# Substitutions in a nanobody modelled against bacterial phosphoglycerate mutase

Target, a bacterial 2,3-diphosphoglycerate-dependent phosphoglycerate mutase (possibly one domain of it): MQLVLNGWHKNVQIFTDSRIRERDYGDLTGLNKDALARIDPKDFELWHRSYDTPPPNGESIKNVEVRVLDFLNEIIPTWEKDDIIFISTHGNSIRPMRRYFEHLSIPEMCSFEHAPGKIYSYNI

Starting nanobody: DVQLQASGGGSVQAGGSLRLSCVASQNVFSFSAVGWYRQVPGSQRERVALIFRENIAYAGSVEGRFTISRDNAKNSIYLQMNNLKPEDSAVYYCRANRGDTYWGQGTQVTVSS

In silico complex, binder last:
């Protein structure tokens, strides 16, 4: 479930949006990443951390960035100074969000390690 | 290039109704977060209602009384305002955003007690 919580002066608004869903791994959906890396290490490296290379029938990190930026460009102008916004999403959708707010380079966006449960906070 | 034209404001007694309309010069409402804002002189604009994809949100002060809607075939959004109160008096602005932000010119709503 992809949630956006938006505080409208004591009113909590709950939005869902499919643009912040997790990266589609296509044919590799549901497979263990360690097993995938052992089966074809070169191909795994090409799509796992590469910006432009999708897994078969799936999404590249670039594809995820396109839809996440579309979401951010649409929702951010609706936010106001005193809003508190929580976004609950997945690790590969966090990459383009961090790039947007922190101005990461493409290599930085693709390579950072996301710790489970880590919260990224910004004043905007 | 995109222009939003708001209309439907006017004077009404408390408890009355008004319907605001906002027409876009291009098909912008299908692809944008769209909404109504209002402003009293000397104050910041405040959000009144928003359509964001399948989501609709209202300010608490108007929830249950106001209804936002969109008609993509007419390039229009609307605000049906029922059970109006003097505190609803303001200039109402429509807004659309997808990358760029577009504002209507405003339409005055005056609610007398």
């Amino acid at each position: 479930m992809q949630l956006v919580l938006n505080g409208w002066h004591k009113n909590v608004q709950i939005f869902t949006d499919s643009r912040i869903r997790e990266r589609d791994y296509g044919d590799l959906t549901g497979l263990n990443k360690d097993a995938l890396a052992r089966i074809d290490p070169k191909d795994f490296e090409l799509w796992h951390r590469s910006y432009d290379t999708p897994p078969p029938n799936g999404e590249s990190i670039k594809n995820v960035e396109v839809r996440v930026l579309d979401f951010l460009n649409e929702i951010i102008p609706t936010w106001e100074k005193d809003d508190i916004i929580f976004i609950s999403t997945h690790g590969n959708s966090i990459r383009p969000m961090r790039r947007y707010f922190e101005h990461l380079s493409i290599p930085e966006m693709c390579s950072f390690e996301h710790a489970p449960g880590k919260i990224y906070s910004y004043n905007i | 290039d995109v222009q939003l034209q708001a209309s439907g404001g006017g004077s009404v007694q408390a408890g009355g109704s008004l319907r605001l309309s906002c027409v876009a010069s291009q098909n912008v409402f299908s692809f944008s977060a769209v909404g109504w804002y209002r402003q009293v002189p000397g104050s910041q604009r405040e959000r009144v209602a928003l359509i964001f994809r399948e989501n609709i949100a209202y300010a608490g002060s108007v929830e249950g009384r106001f209804t936002i809607s969109r008609d993509n075939a007419k390039n229009s959004i609307y605000l049906q305002m029922n059970n109006l109160k003097p505190e609803d008096s303001a200039v109402y602005y429509c807004r659309a955003n997808r990358g760029d932000t577009y504002w209507g010119q405003g339409t005055q709503v005056t609610v007398s007690s």

The site combines strand residues Q13 and F15, helical residues F71, E74, I75, P77 and T78, and loop residues including W8, T16, R19, E80 and D83. The nanobody meets it with all three binding loops (CDR1, CDR2 and CDR3) and framework residue R47. Numbering is sequential along each chain and follows no antibody scheme.

All structures and binding effects here are model predictions, not experimental findings. Each round tests a substitution in the incumbent, the best design up to that point.

## CDR2 across the strands and helix

In round 1, the F52→Y substitution in CDR2 compromises predicted affinity. Phenylalanine rests against target F15, F71, E74 and I75. Tyrosine keeps these contacts and adds hydrogen bonds to target D17 and R19, but binder R53 stops packing against target R19, and binder R98 loses its salt bridge to target D70. The new bonds may not repay that disturbance, and the starting design remains the incumbent.

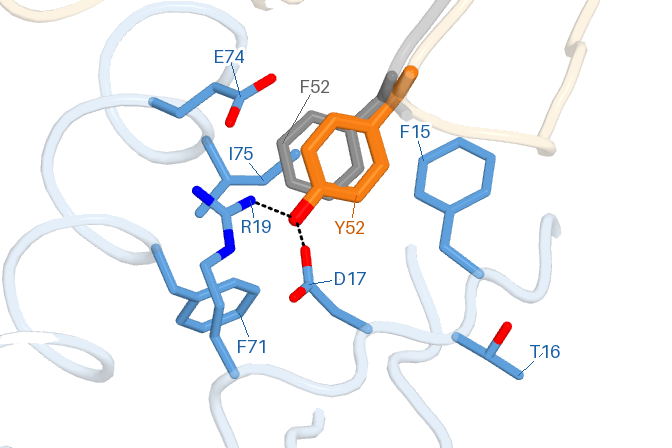
F52→Y near target F15, D17, R19, F71, E74 and I75, with the old side chain in gray, the new one in orange and target residues in blue. The close-ups each come from a single predicted structure, whose polar contacts are dashed; a bond that most other predictions lack is treated as absent in the text.

Relative to the incumbent, Y58→F in round 2 seems to leave predicted complex formation unaffected. This CDR2 tyrosine only grazes target W8, N11 and Q13. The phenylalanine variant hydrogen-bonds to target N11 and Q13 through its backbone, so the hydroxyl appears dispensable. The substitution is not retained.

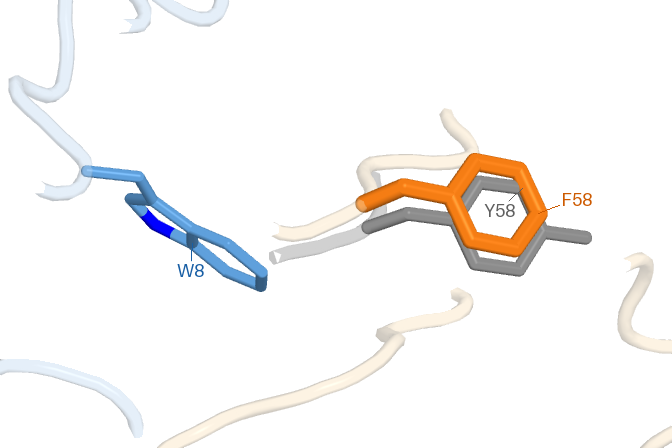
Y58→F beside target W8.

N55→P, in round 3, is expected to weaken binding greatly. The CDR2 asparagine lies against target F15 and hydrogen-bonds to the backbone of target T16, whereas the proline variant cannot be placed reliably on the target. Proline cannot donate a hydrogen bond and restricts the loop's backbone, and either could contribute. N55 stays.

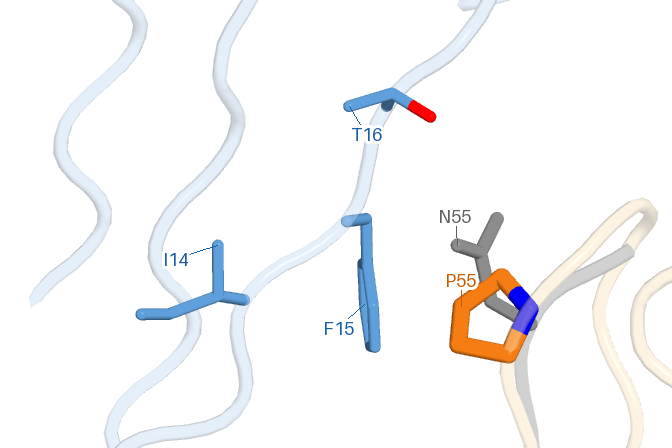
N55→P beside target I14, F15 and T16.

In round 4, A57→K severely compromises predicted affinity. The alanine's methyl group, also in CDR2, sits among target W8, Q13 and F15. With lysine, no dependable binding arrangement emerges, probably because a long side chain lacks room there. Alanine is kept.

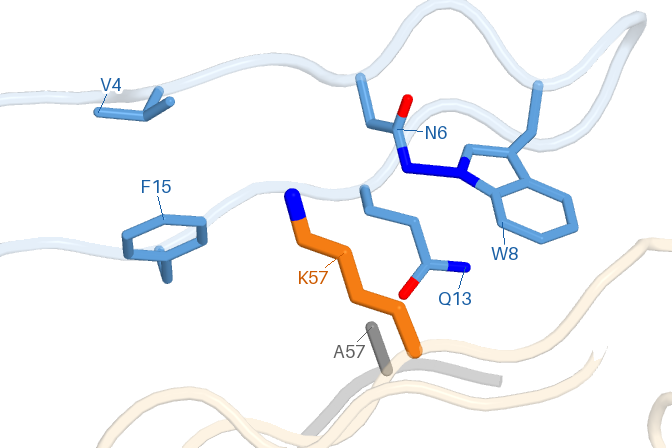
A57→K among target N6, W8, Q13 and F15.

## Charged residues of CDR3

Against the incumbent, D100→S in round 5 appears to make no difference to modelled complex formation. Neither residue touches the target consistently, which may explain why the charge can be removed without consequence. The incumbent stands.

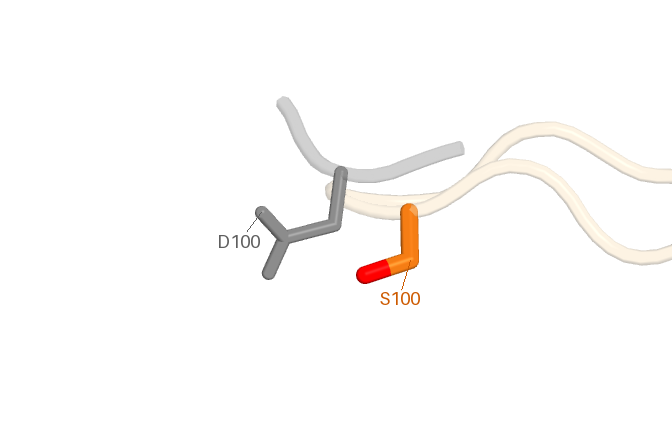
D100→S, with no target residue near enough to be drawn.

R98→Q, in round 6, is expected to leave binding much as it is. Arginine forms salt bridges with target D70 and E74 but also lies near the positive charge of target R19. Glutamine makes no lasting contact, so the lost attraction may be offset by lost repulsion. It is not adopted.

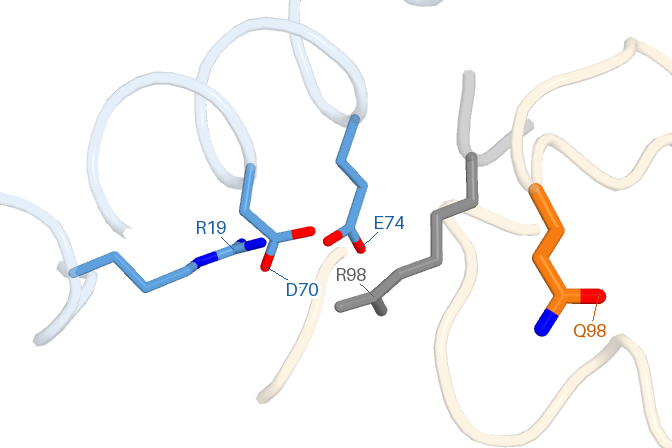
R98→Q near target R19, D70 and E74.

## CDR1 and CDR2 from the helix to the strands

In round 7, F52→Q spares predicted affinity. Of the ring's contacts with target F15, F71, E74 and I75, glutamine keeps the packing against I75 and instead hydrogen-bonds to target D17 and E74. Binder R98 also loses its salt bridge to target E74. Polar bonds seem able to compensate for aromatic packing here, but with no net gain F52 remains.

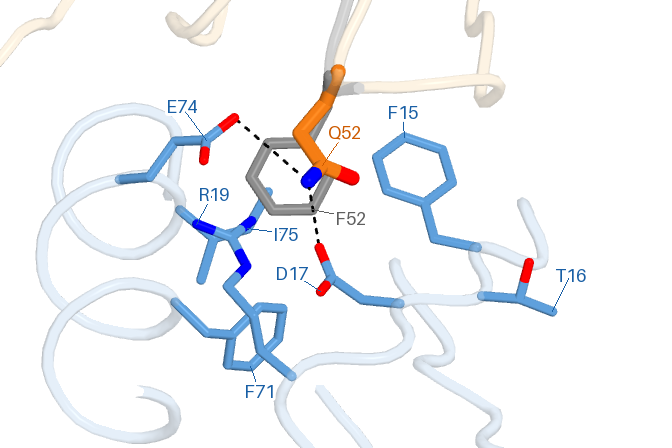
F52→Q among target F15, D17, F71, E74 and I75.

Compared with the incumbent, S32→I in round 8 seems to strongly disfavor the modelled complex. This CDR1 serine only brushes target E74, yet the isoleucine variant has no well-defined position on the target. So light a contact does not explain the loss, although a bulky, branched group could crowd the helix or reshape the loop. Serine stays.

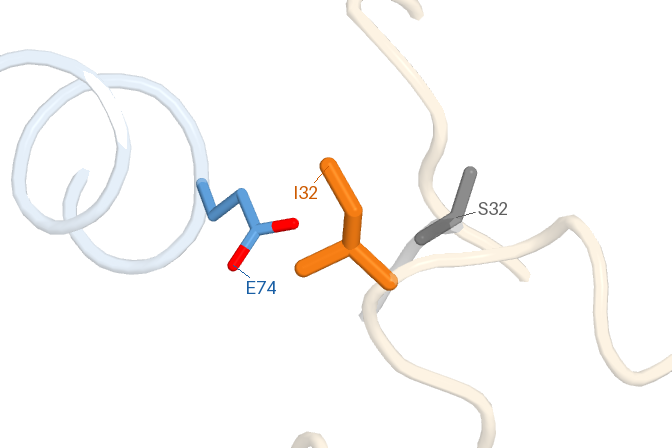
S32→I beside target E74.

N55→R, in round 9, is expected to weaken binding sharply. The model no longer settles on a complex, leaving no evident replacement for asparagine's contacts with target F15 and the T16 backbone. Arginine can donate hydrogen bonds, but is probably too long to reproduce that geometry. It is discarded.

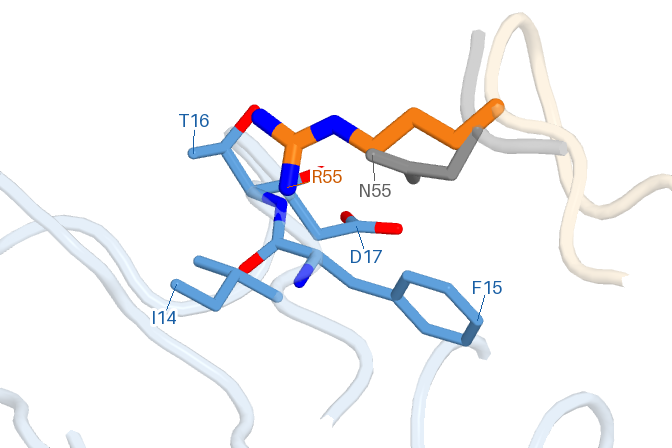
N55→R, laid onto the earlier design's pose, near target I14, F15, T16 and D17.

In round 10, F52→I compromises predicted affinity. The variant's placement is uncertain, so its contacts with target F15, F71, E74 and I75 cannot be judged. Isoleucine is hydrophobic, but is shorter than phenylalanine and lacks glutamine's polar groups, which suggests that hydrophobicity alone is insufficient. The incumbent is unchanged.

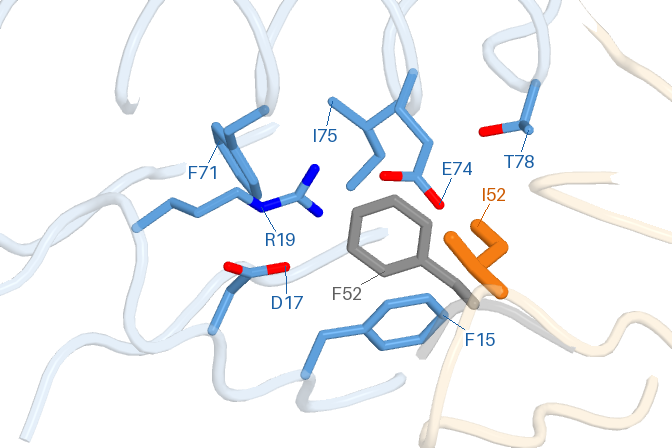
F52→I among target F15, F71, E74, I75 and T78.

Relative to the incumbent, A57→M in round 11 seems to heavily disfavor predicted complex formation. Alanine's fit among target W8, Q13 and F15 gives way to an unreliable model. Because uncharged methionine fares like lysine, size is a likelier cause than charge. A57 is retained.

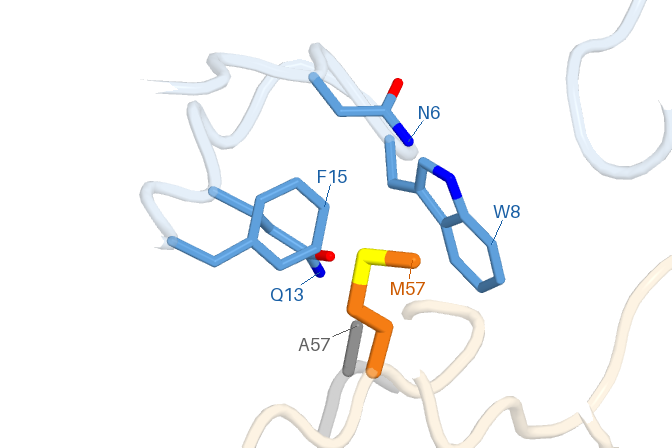
A57→M among target N6, W8, Q13 and F15.

I56→T, in round 12, is expected to have little effect on binding. The CDR2 isoleucine skims target Q13, and threonine skims both Q13 and F15. Binder Y58 gains a backbone hydrogen bond to target Q13, while binder R98 loses its salt bridges and its proximity to target R19. Position 56 appears peripheral, and the substitution is not carried forward.

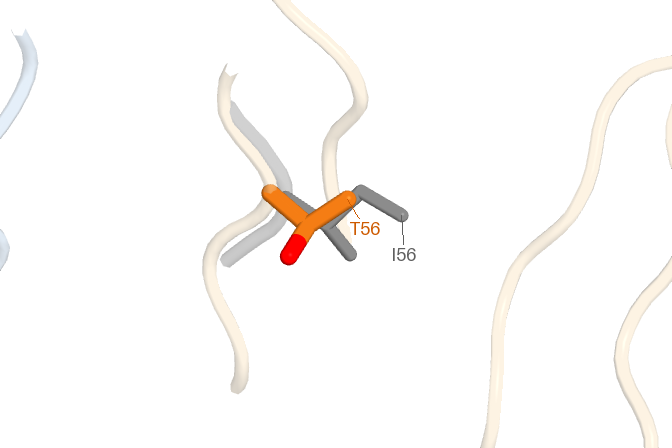
I56→T, with no target residue within drawing range.

In round 13, N55→D lowers predicted affinity, though less than proline or arginine does. This variant also lacks a trustworthy bound structure. Aspartate matches asparagine's size but cannot ordinarily donate a side-chain hydrogen bond to the target T16 backbone, and it brings a charge beside target F15. The three variants together suggest a need for a compact, neutral donor, and N55 remains.

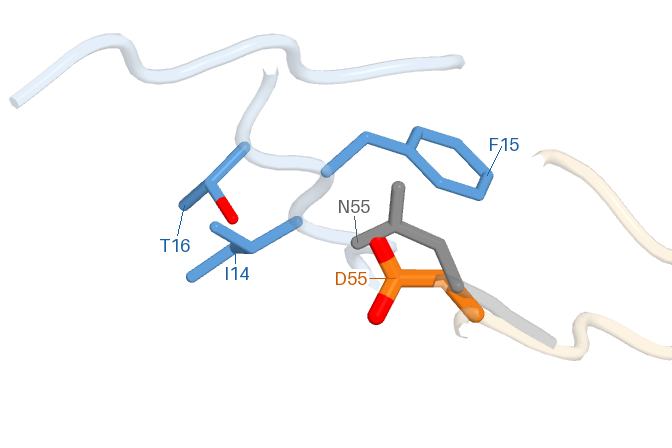
N55→D beside target I14, F15 and T16.

Against the incumbent, R53→V in round 14 appears highly unfavorable for modelled complex formation. This CDR2 arginine forms salt bridges with target D70 and E74 and lies against target R19 despite their like charges. Valine has neither the reach nor the charge, and yields no convincing complex. The salt bridges plausibly matter more here than at binder position 98, and R53 stays.

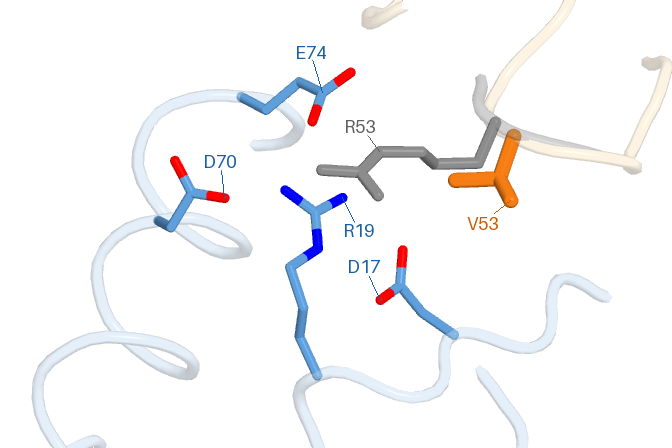
R53→V near target D17, R19, D70 and E74.

## CDR3 along the helix

G99→S, in round 15, is expected to improve binding. Glycine makes only glancing contact with target N73, serine has no persistent partner, and binder N97 ceases to pack against target P77. These contacts do not explain the gain, although replacing glycine may make the loop less flexible. The G99→S design becomes the incumbent.

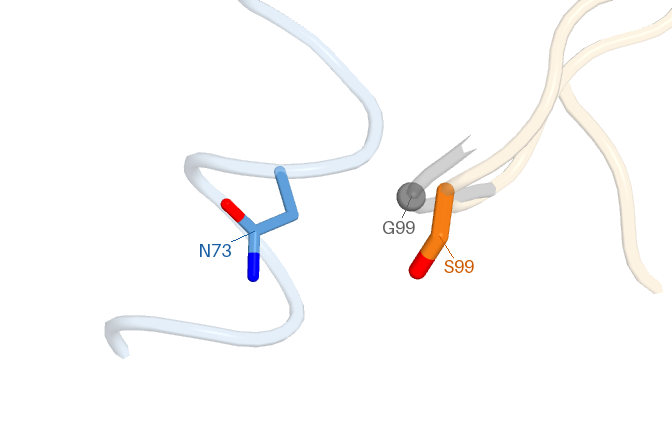
G99→S near target N73.

In round 16, R98→K compromises predicted affinity. The incumbent's arginine lies against target E74 and forms salt bridges with it and target D70. Lysine merely brushes target N73, and binder R95 loses its packing against target P77. Positive charge alone evidently does not preserve these interactions. Glutamine was tolerated without them, though before G99→S, so the penalty may depend on the loop's context. R98 is kept.

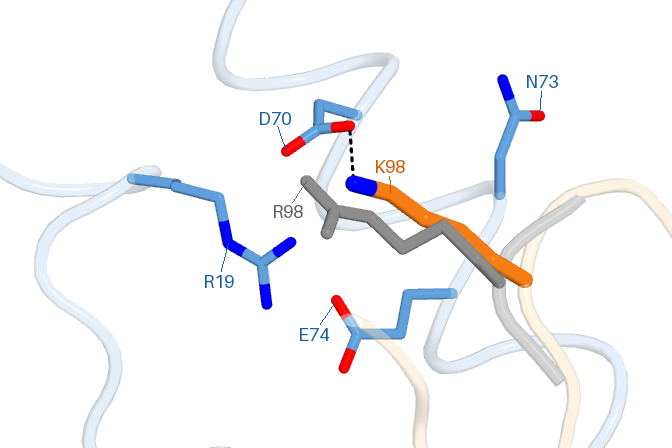
R98→K near target R19, D70, N73 and E74.

Relative to the incumbent, N97→F in round 17 seems to favor predicted complex formation. Asparagine hydrogen-bonds to the backbone of target E74, whereas phenylalanine lies against target P77 and T78. Binder S32 now packs against target E74, while binder A33 loses its backbone hydrogen bond to that residue. Binder L50 and R53 also stop packing against target F15 and R19, respectively. Aromatic rings pair well with proline, which may outweigh these losses. The new incumbent carries both G99→S and N97→F.

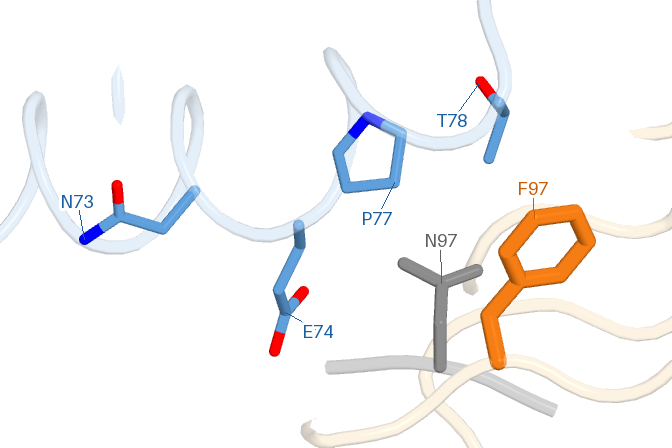
N97→F beside target N73, E74, P77 and T78.

R95→L, in round 18, is expected to weaken binding substantially. The incumbent's arginine forms a salt bridge with target E80, just beyond the helix. Leucine cannot make that bond, and the variant's binding mode is unresolved. The charge pair probably helps anchor CDR3, and R95 remains.

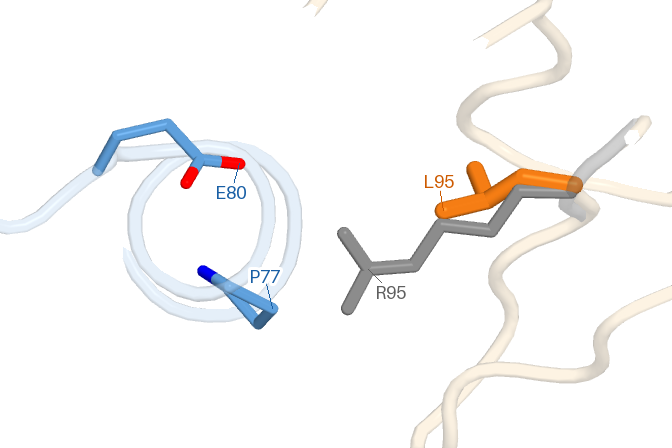
R95→L, laid onto the earlier design's pose, near target P77 and E80.

## CDR2 between strand and helix

In round 19, F52→D severely compromises predicted affinity. Aspartate keeps contact with target F15 but loses target F71, E74 and I75. Binder E54 now hydrogen-bonds to the backbone of target S18 and presses against the like-charged target D17. Unlike neutral glutamine, a short, negative side chain seems poorly suited to a largely nonpolar patch flanked by acids. The incumbent is retained.

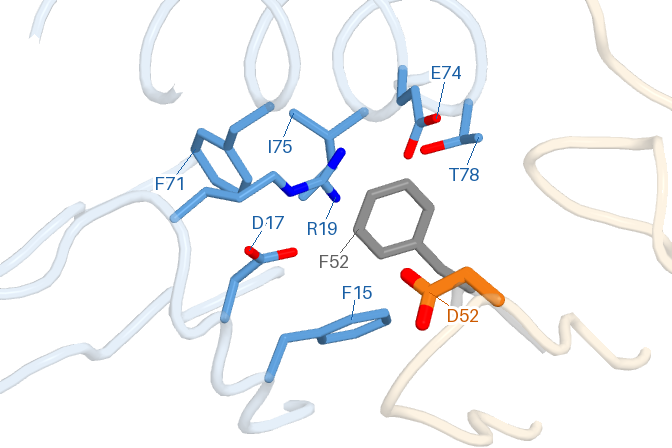
F52→D among target F15, D17, F71, E74 and I75.

## The complex as a whole

The best design combines N97→F and G99→S. It is predicted to bind far better than the starting nanobody, and its interface is modelled with moderate confidence.

Final nanobody: DVQLQASGGGSVQAGGSLRLSCVASQNVFSFSAVGWYRQVPGSQRERVALIFRENIAYAGSVEGRFTISRDNAKNSIYLQMNNLKPEDSAVYYCRAFRSDTYWGQGTQVTVSS

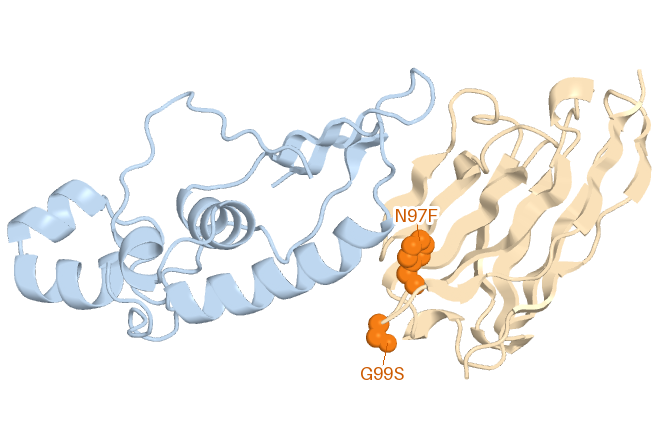
The final complex, with the target in pale blue, the binder in pale orange and the side chains that differ from the start as orange spheres.

## What the target asks of a binder

The predictions favor a closely fitted CDR2. Binder position 52 suits phenylalanine against target F15, F71, E74 and I75, with glutamine a comparable alternative in the starting design. Position 55 favors asparagine for its bond to the target T16 backbone, and position 57 favors a small residue, alanine, among target W8, Q13 and F15.

Around the helix, the predictions favor arginine at binder positions 53 and 95, facing target E74 and E80, and phenylalanine at 97 over target P77 and T78. Serine at 99 helps without an evident contact. Binder R47 and L50 also engage target W8 and T78, but are untested. Positions 56, 58 and 100 tolerate the substitutions tried, and position 98 makes no listed contribution to the final interface.

The models argue against bulk at binder positions 32 and 57, proline or charge at 55, and hydrophobic replacements for R53 and R95. They also disfavor lysine at 98 and tyrosine, isoleucine or especially aspartate at 52.